A phenylalanine sits in a short loop between two helices of the target, an HTH cro/C1-type domain-containing protein from Tetragenococcus. The starting antibody Fv covers that loop and the neighbouring helices. Every structure and outcome here reflects a computer's prediction of the interface, not a laboratory measurement.

Target: MSFEDKDFIIRQIKQLAEGIGQFLSLQSVKELIHYDNAEKDLVSDAEIEAILLMHSVRKIQQDNNLTDETVSEELGVNQDDLASLENAEKVPTPDELVSLRNFVNNV

Starting design: VH: EVQLVQSGAEVKKPGESLKISCRGSGYTFTDYGIGWVRQMPGKGLEWMGIILIGIDYTRYSPSFQGQVTISADKSINTAYLQWSSLKASDTAMYYCARASYDVQTKSNYFDYWGQGTLVTVSS VL: DIQMTQSPSSLSASVGDRVTITCRASQSIGSSLNWYQQKPGKTPKLLIYAASYLASGVPSRFSGSGSGTDFTLTISSLQPEDFATYYCQQNYNSLRVSFGQGTKVEIK

In silico complex, binder last:
């Protein structure tokens, strides 16, 4: 197990999202960070999606001066879980992904 | 409103250079990609490549790698397609299109297109 | 590279007819398939994305279906303004997209 390798992958995804914004698909992200089959076991597709969605959530929060409490309340996800999703410390549930997508889509 | 406006039609001779442009307005230019699509007379659409404006990253279709250069100038919200030496077979309509992403379906698509630039290359 | 093959290359139909166009991918692309409409002399227009979702402003007579390798565009009741060429486009990886060769729809 290579949590240093996992942390590197997460940093690459975040750096990419910071630079590009709105048009990253999962397969594009994987290609840009040279994601391969060995890395599937470190960071899953669902975890990648959650990192990307959380980047958008934090940008919306910042741009609209929303509190952490407001974001947590609107998403129906507590702040510790949001932080865990943002860092791939938790595999997102399907409901969490739906909530994240709805939040990002409604702005 | 989102618009992509391309430079005007060109009539060139083989061997000449050319740079055509695509200017985006009505949106944050650096948040999206710009794809280039060729349509030869009476033929279908061919993807040539894409530039991801925000990170200045370019990907070419294998058929076009080394044949053209895609670039952008972020300060004037403009993407470019250029040839160093045109061939008669480069005669075509060239479209730029904004590459966008839908979060709900996790899908990419070209949602806004430029009006096209007709390039005619003849001796 | 993912090859996209459309069928038929062209068709003629009457106003009111049901029209079906197919698109096949050389490998599975899930639902990562778009349809574009191009009327003669005009720029392409996004019609359907993610195999089955209508783009904004697209009439409900258009529908898309399929997943994996086989996809269908259907026009339930052909109208005179639907005279156009239709293109499928895979976007499994948006850095390496490809189009089908097109299907020309002519009104009898």
């Amino acid at each position: 197990m290579s949590f240093e390798d996992k942390d590197f992958i997460i940093r690459q995804i975040k750096q990419l999202a910071e630079g590009i914004g709105q048009f990253l698909s999962l397969q594009s992200v994987k290609e840009l960070i040279h994601y391969d089959n060995a890395e599937k076991d470190l960071v899953s597709d669902a975890e990648i999606e959650a990192i990307l969605l959380m980047h958008s959530v934090r940008k919306i929060q910042q741009d609209n001066n929303l509190t952490d409490e407001t974001v947590s309340e609107e998403l129906g996800v507590n702040q510790d879980d949001l932080a865990s999703l943002e860092n791939a410390e938790k595999v997102p549930t399907p409901d969490e992904l739906v909530s994240l997508r709805n939040f990002v889509n409604n702005v | 409103e989102v618009q992509l406006v391309q430079s005007g039609a060109e009539v060139k001779k083989p061997g000449e250079s050319l740079k055509i442009s695509c200017r985006g307005s009505g949106y944050t230019f650096t948040d999206y990609g710009i794809g280039w699509v060729r349509q030869m007379p009476g033929k279908g659409l061919e993807w040539m490549g894409i530039i991801l404006i925000g990170i200045d990253y370019t990907r070419y279709s294998p058929s076009f790698q080394g044949q053209v250069t895609i670039s952008a100038d972020k300060s004037i919200n403009t993407a470019y397609l250029q040839w160093s030496s045109l061939k008669a077979s480069d005669t075509a309509m060239y479209y730029c299109a904004r590459a966008s992403y839908d979060v709900q379906t996790k899908s990419n698509y070209f949602d806004y297109w430029g009006q096209g630039t007709l390039v005619t290359v003849s001796s | 590279d993912i090859q996209m093959t459309q069928s038929p290359s062209s068709l003629s139909a009457s106003v009111g007819d049901r029209v079906t166009i197919t698109c096949r991918a050389s490998q599975s692309i899930g639902s990562s398939l778009n349809w574009y409409q191009q009327k003669p002399g005009k720029t392409p227009k996004l019609l359907i994305y993610a195999a089955s979702y209508l783009a904004s402003g697209v009439p409900s007579r258009f529908s898309g279906s399929g997943s994996g390798t086989d996809f269908t565009l259907t026009i339930s009741s052909l109208q005179p303004e639907d005279f156009a060429t239709y293109y499928c486009q895979q976007n499994y990886n948006s850095l390496r997209v490809s189009f089908g060769q097109g299907t020309k729809v002519e009104i009898k």

Numbering runs sequentially along each chain. Antibody residues carry VH or VL, and residues without a chain label belong to the target. Each trial modifies the template, the best design so far.

## Trial 1: VH 101 and VL 92

Serines replace VH Tyr101, which lies against the target's Phe23, Leu24 and Ser25, and VL Tyr92, which rests on Gln27. The variant is predicted to lower affinity sharply. VH Ser101 only grazes the loop, VL Ser92 finds no steady partner, and the pose shifts. Lost aromatic surface is the likely cause, though the substitutions cannot be separated.

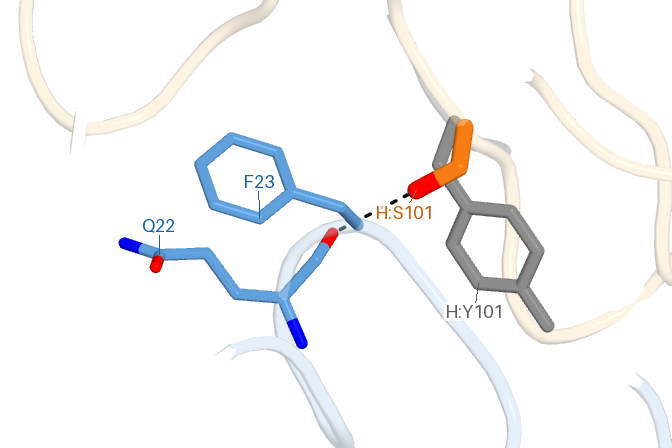
Serine in place of VH Tyr101 near Gln22 and Phe23, with the old binder laid onto the new pose (old side chain gray, new orange, target blue). Throughout, dashed lines are the polar contacts of just the one model drawn; the text goes by what most predictions agree on, which may be fewer bonds.

## Trial 2: VH 108 and VL 94

Valine takes the place of VH Asn108, which hydrogen-bonds to Ser25 and the Phe23 backbone. Glutamine replaces VL Ser94, which hydrogen-bonds to Ser28. With both in place, predicted binding is far weaker than the template's. No reliable pose emerges. Valine's side chain cannot hydrogen-bond and glutamine may be too long, so either could be responsible.

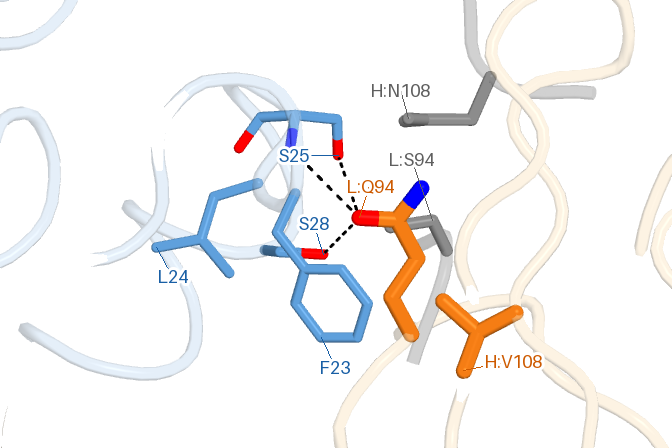
Valine at VH 108 and glutamine at VL 94, with Phe23, Ser25 and Ser28.

## Trial 3: VH 31

This trial puts glycine in place of VH Asp31, whose backbone hydrogen-bonds to that of Gln22. Modelled engagement of the target falls. Glycine merely brushes Ile20 through Gln22, and VH Asn108 loses its bond to Phe23. The aspartate may help hold this template's backbone in position.

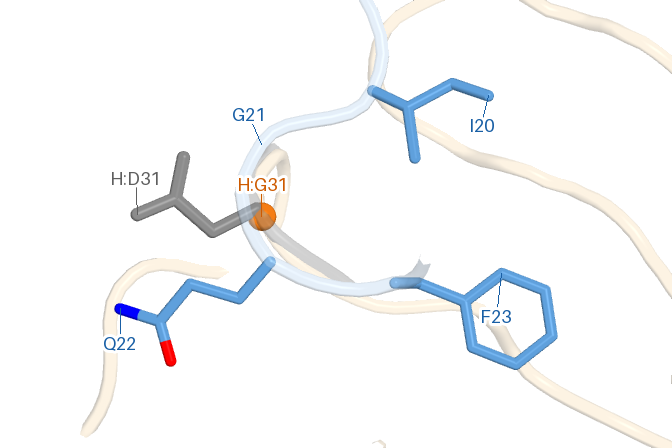
Glycine in place of VH Asp31, beside Ile20 through Phe23.

## Trial 4: VH 101

Arginine replaces VH Tyr101, the ring covering Phe23 through Ser25. This substitution greatly weakens the predicted interaction, leaving no dependable pose. A flexible, charged chain is probably a poor stand-in for a flat ring on this largely hydrophobic patch.

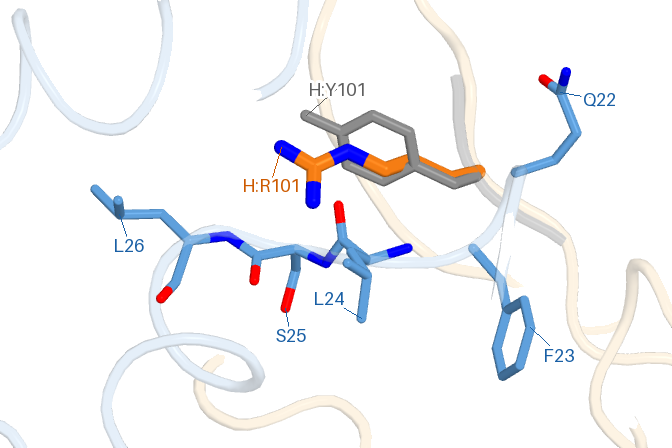
Arginine in place of VH Tyr101, laid onto the earlier pose beside Gln22 through Leu26.

## Trial 5: VH 57

Leucine goes in for VH Tyr57, which leans on the target's Leu32. Against the template, the computed result is worse. Leucine still reaches Leu32, so the contacts alone do not explain the drop.

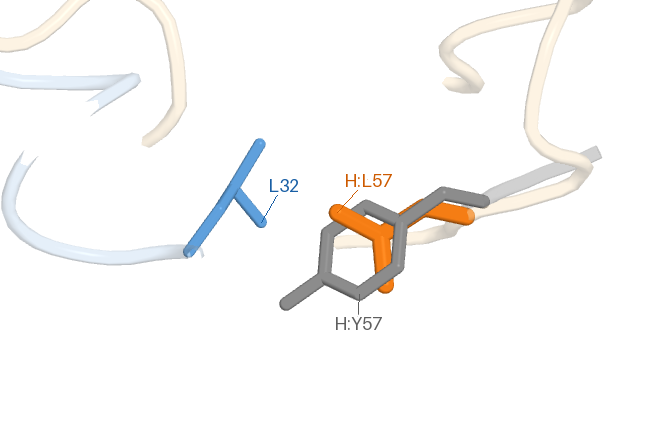
Leucine in place of VH Tyr57, next to Leu32.

## Trial 6: VH 52 and VH 101

Lysine replaces VH Leu52 and serine replaces VH Tyr101, both of which press against Phe23. The pair is predicted to lower affinity. The antibody docks differently, with the lysine against Tyr35 and salt-bridged to Asp36, and the serine against Phe8. Removing two hydrophobic partners of Phe23 plausibly makes the original site less attractive.

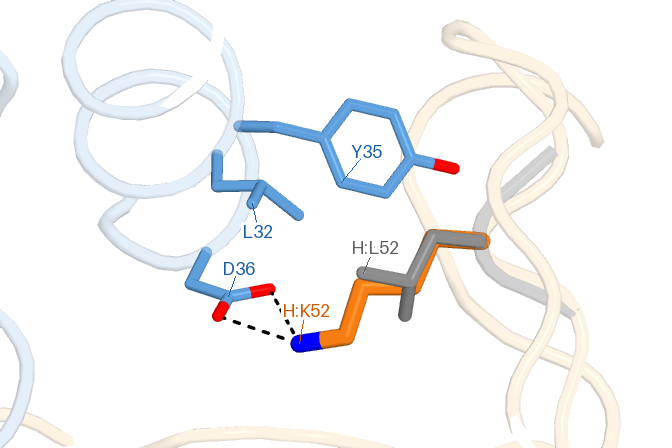
Lysine in place of VH Leu52 near Leu32, Tyr35 and Asp36, with the old binder laid onto the new pose.

## Trial 7: VH 31 and VL 96

Phenylalanine replaces VH Asp31, the backbone partner of Gln22, and asparagine replaces VL Arg96, which forms a salt bridge with Glu31. With these in place, binding is expected to be weaker than the template's. The phenylalanine meets Gly21 and Lys59, the asparagine has no lasting contact, and VH Asn108 again loses Phe23. The new packing apparently cannot repay the lost polar bonds.

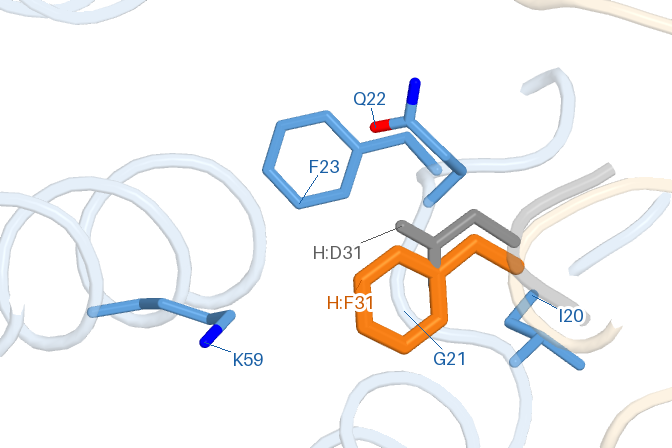
Phenylalanine in place of VH Asp31, with Gly21, Gln22 and Lys59.

## Trial 8: VH 104

Here glutamate stands in place of VH Gln104, which lies along the target's Arg101 and Asn105 and hydrogen-bonds to Asn102. Predicted engagement drops steeply, and the pose becomes uncertain. Glutamate might seem a natural partner for Arg101, but it gives up the amide's hydrogen-bond donor and is costly to bury, either of which may matter more.

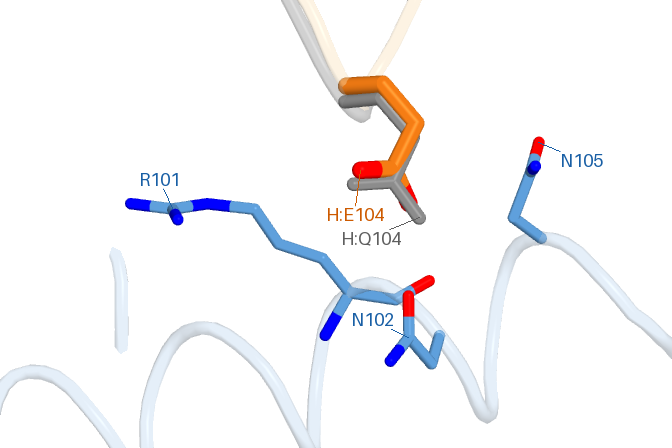
Glutamate in place of VH Gln104, with Arg101, Asn102 and Asn105.

## Trial 9: VL 92

Leucine replaces VL Tyr92, the neighbour of Gln27. The substitution strengthens the predicted interaction and joins the template. Leucine keeps the Gln27 contact and adds a hydrogen bond to Ser25 involving the backbone, although VL Leu95 slips off Ser28. A more compact hydrophobic side chain may let the loop settle closer.

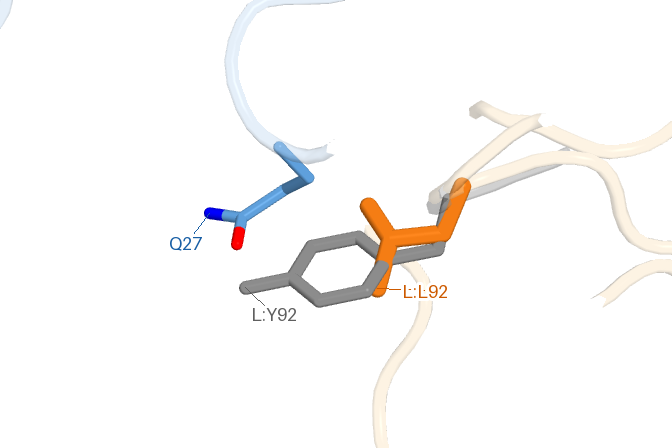
Leucine in place of VL Tyr92, against Gln27.

## Trial 10: VH 32 and VH 108

Glutamine replaces VH Tyr32, which skims Gln22, and tyrosine replaces VH Asn108, now bonded to the Ser25 backbone. The computed result is far worse than the template, with no trustworthy pose. Both trials that remove VH Asn108 end this way, suggesting that its small amide matters, but each includes a second substitution.

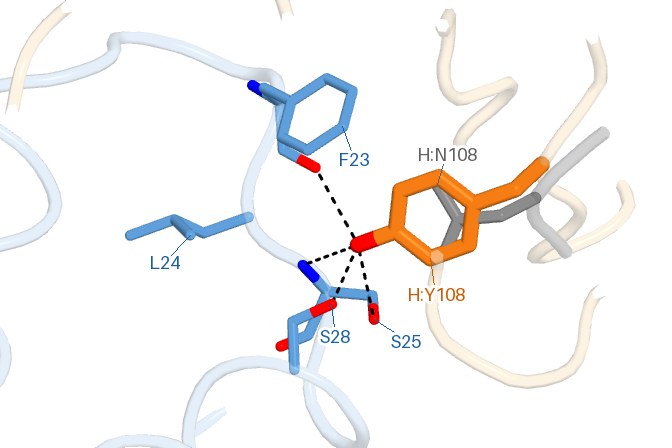
Tyrosine in place of VH Asn108, with Phe23, Leu24, Ser25 and Ser28.

## Trial 11: VL 95

Tyrosine goes in place of VL Leu95, which nestles against Glu31 and Leu32. This variant is predicted to lower affinity severely. No convincing pose remains, perhaps because the space against the helix is too tight for a rigid ring.

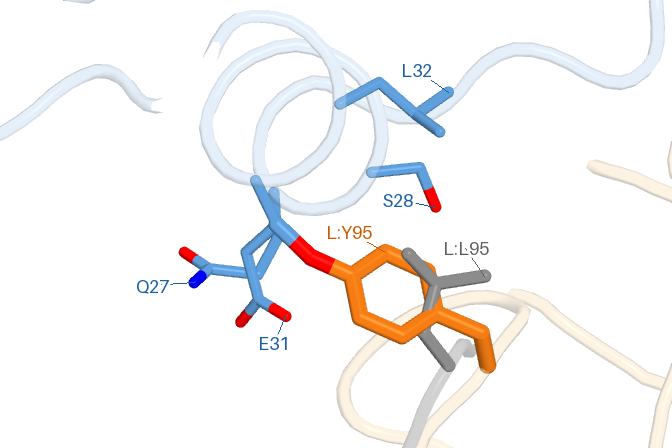
Tyrosine in place of VL Leu95, with Gln27, Ser28, Glu31 and Leu32.

## Trial 12: VH 59

Asparagine replaces VH Arg59, one of two arginines salt-bridged to Glu31. With it in place, predicted binding is about the same, and the template keeps arginine. Asparagine hardly reaches Glu31, but VL Ser94 and VL Leu95 gain contacts with Ser28. Those gains, along with the remaining VL Arg96, may cover the loss.

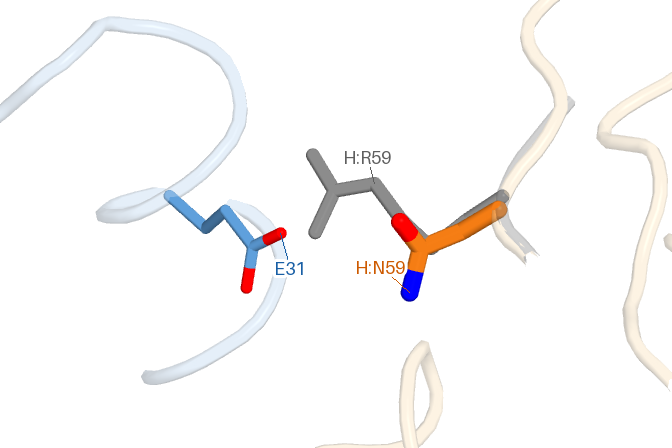
Asparagine in place of VH Arg59, near Glu31.

## Trial 13: VH 99

Leucine replaces VH Ala99, which has no consistent target contact. Modelled engagement improves, and the leucine is carried forward. It only grazes Leu24, while VL Asn93 loses a hydrogen bond to Ser28. These contacts explain little, but extra bulk may fill a gap or support the CDR-H3 loop.

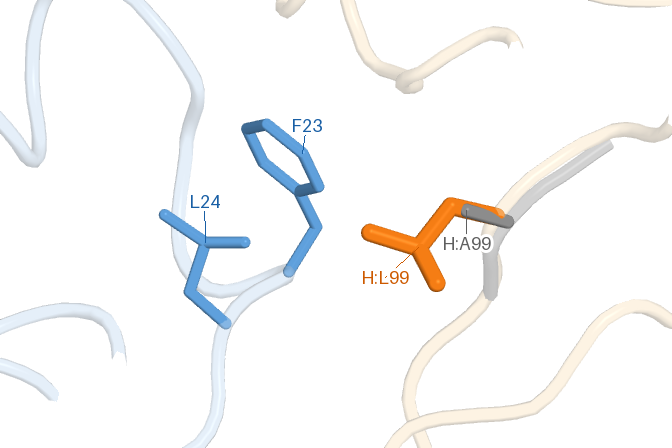
Leucine in place of VH Ala99, near Phe23 and Leu24.

## Trial 14: VH 99 and VL 92

Glycine replaces VH Leu99, at the edge of Leu24, and tyrosine returns in place of VL Leu92, which touches Ser25 and Gln27. Together they greatly weaken the predicted interaction. The tyrosine keeps Gln27 but lacks the Ser25 bond, and the glycine just brushes Phe23. Some contacts appear elsewhere, yet VH Leu52 lets go of Leu24 and Leu32. Both substitutions remove a leucine that helped earlier, so both may contribute.

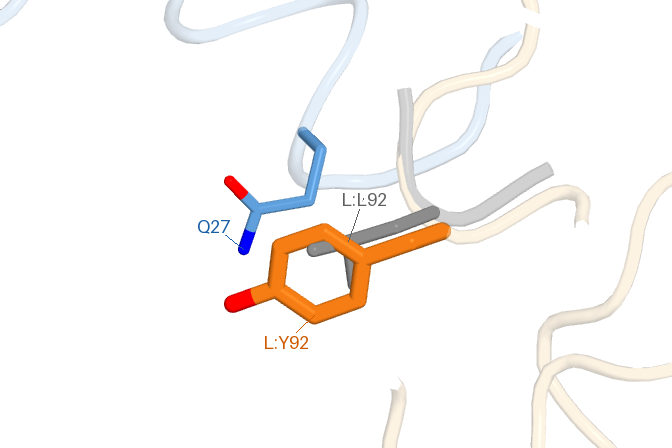
Tyrosine in place of VL Leu92, beside Gln27.

## Trial 15: VH 99

This trial has valine in place of VH Leu99, which lightly touches Leu24. The computed result is equivalent to the template, so leucine stays. Valine makes no steady target contact, which suggests that hydrophobic bulk here counts for more than a particular contact.

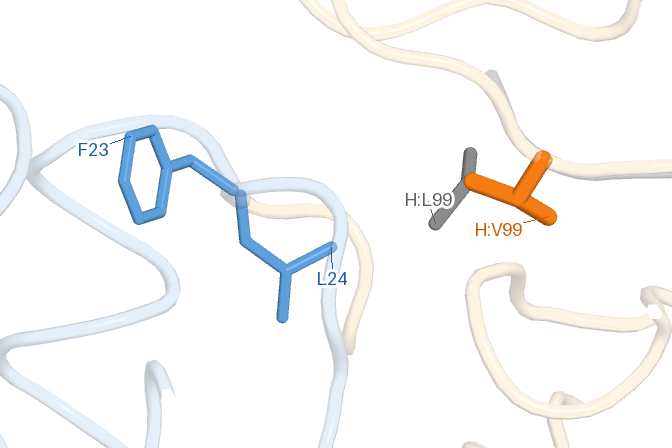
Valine in place of VH Leu99, near Phe23 and Leu24.

## Trial 16: VH 31 and VH 106

Glycine replaces VH Asp31, by now only brushing Ile20 and Phe23. Aspartate replaces VH Lys106, which forms a salt bridge with Glu49 but also lies against the like-charged Arg101. The variant is predicted to enhance affinity, and both substitutions enter the template.

The aspartate settles against Ser25 and Leu26 and hydrogen-bonds to the Leu26 backbone. The glycine keeps the same faint contacts, and VL Asn93 leaves Gln27. The new bond and relief from charge repulsion offer a plausible explanation, but the aspartate is never tested alone.

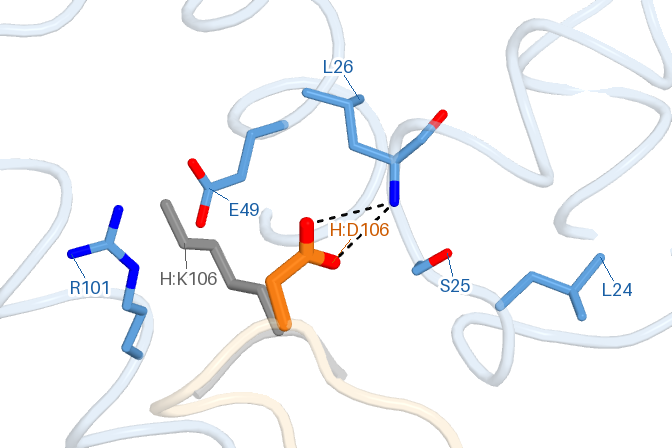
Aspartate in place of VH Lys106, with Ser25, Leu26, Glu49 and Arg101.

## Trial 17: VH 101

Valine replaces VH Tyr101, which now spans Gln22 through Ser25. With valine in place, predicted binding is far weaker than the template's. It reaches only Phe23, and although VH Asn108 gains contact with Ser25, VL Leu92 loses both its partners. Hydrophobicity alone seems insufficient without the ring's breadth.

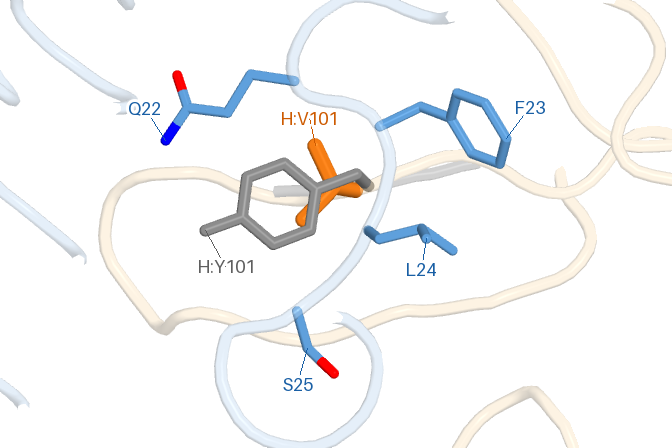
Valine in place of VH Tyr101, with Gln22 through Ser25.

## Trial 18: VH 30

Glycine replaces VH Thr30, which sits at the fringe of Gly19. Modelled engagement is comparable to the template's, and threonine stays. Glycine makes the same glancing contact, so this side chain probably contributes little.

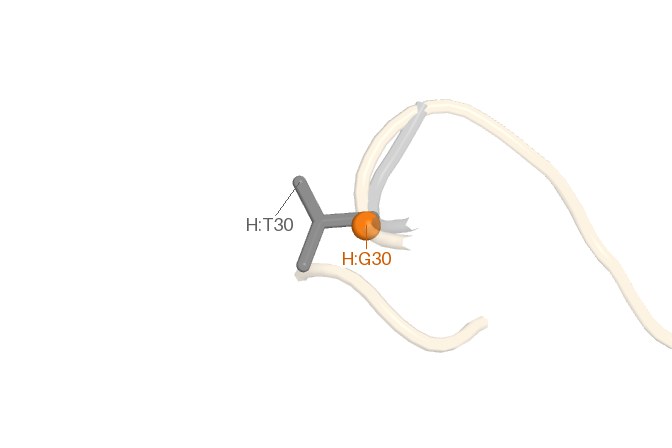
Glycine in place of VH Thr30, with no target residue close enough to draw.

## What the target asks for

The best design comes from trial 16 and carries VH Gly31, VH Leu99, VH Asp106 and VL Leu92. Its interface is modelled with confidence, and its predicted binding is far better than the starting design's.

Final design: VH: EVQLVQSGAEVKKPGESLKISCRGSGYTFTGYGIGWVRQMPGKGLEWMGIILIGIDYTRYSPSFQGQVTISADKSINTAYLQWSSLKASDTAMYYCARLSYDVQTDSNYFDYWGQGTLVTVSS VL: DIQMTQSPSSLSASVGDRVTITCRASQSIGSSLNWYQQKPGKTPKLLIYAASYLASGVPSRFSGSGSGTDFTLTISSLQPEDFATYYCQQNLNSLRVSFGQGTKVEIK

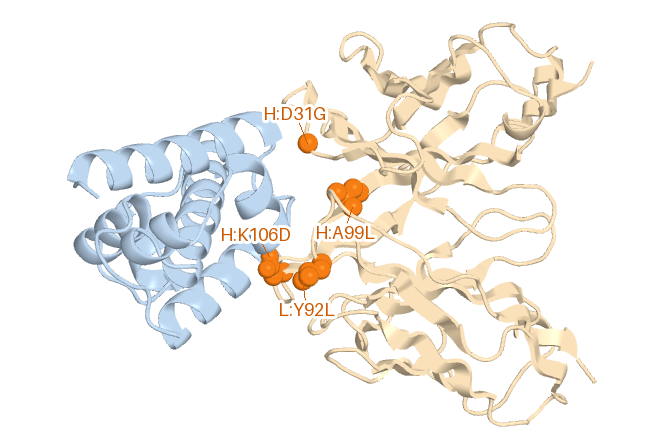
The final complex, with the target pale blue, the binder pale orange and side chains that differ from the start as orange spheres.

The predictions favor a hydrophobic cover over the target's Phe23 and Leu24. It needs the broad ring of VH Tyr101, joined by VH Leu52 and by leucine or valine at VH 99. Around Leu32 they prefer tyrosine at VH 57 and leucine at VL 95, and against Gln27, leucine at VL 92.

Along the target backbone from Phe23 to Leu26, they favor short hydrogen-bonding side chains, VH Asn108 and VH Asp106, though that evidence comes from paired substitutions. Near Asn102, neutral VH Gln104 is preferred. Glu31 pairs with two arginines, of which VH Arg59 appears dispensable, and VH 30 tolerates glycine.

The substitutions to avoid, on these predictions, are a small or charged residue at VH 101, glutamate at VH 104 and tyrosine at VL 95.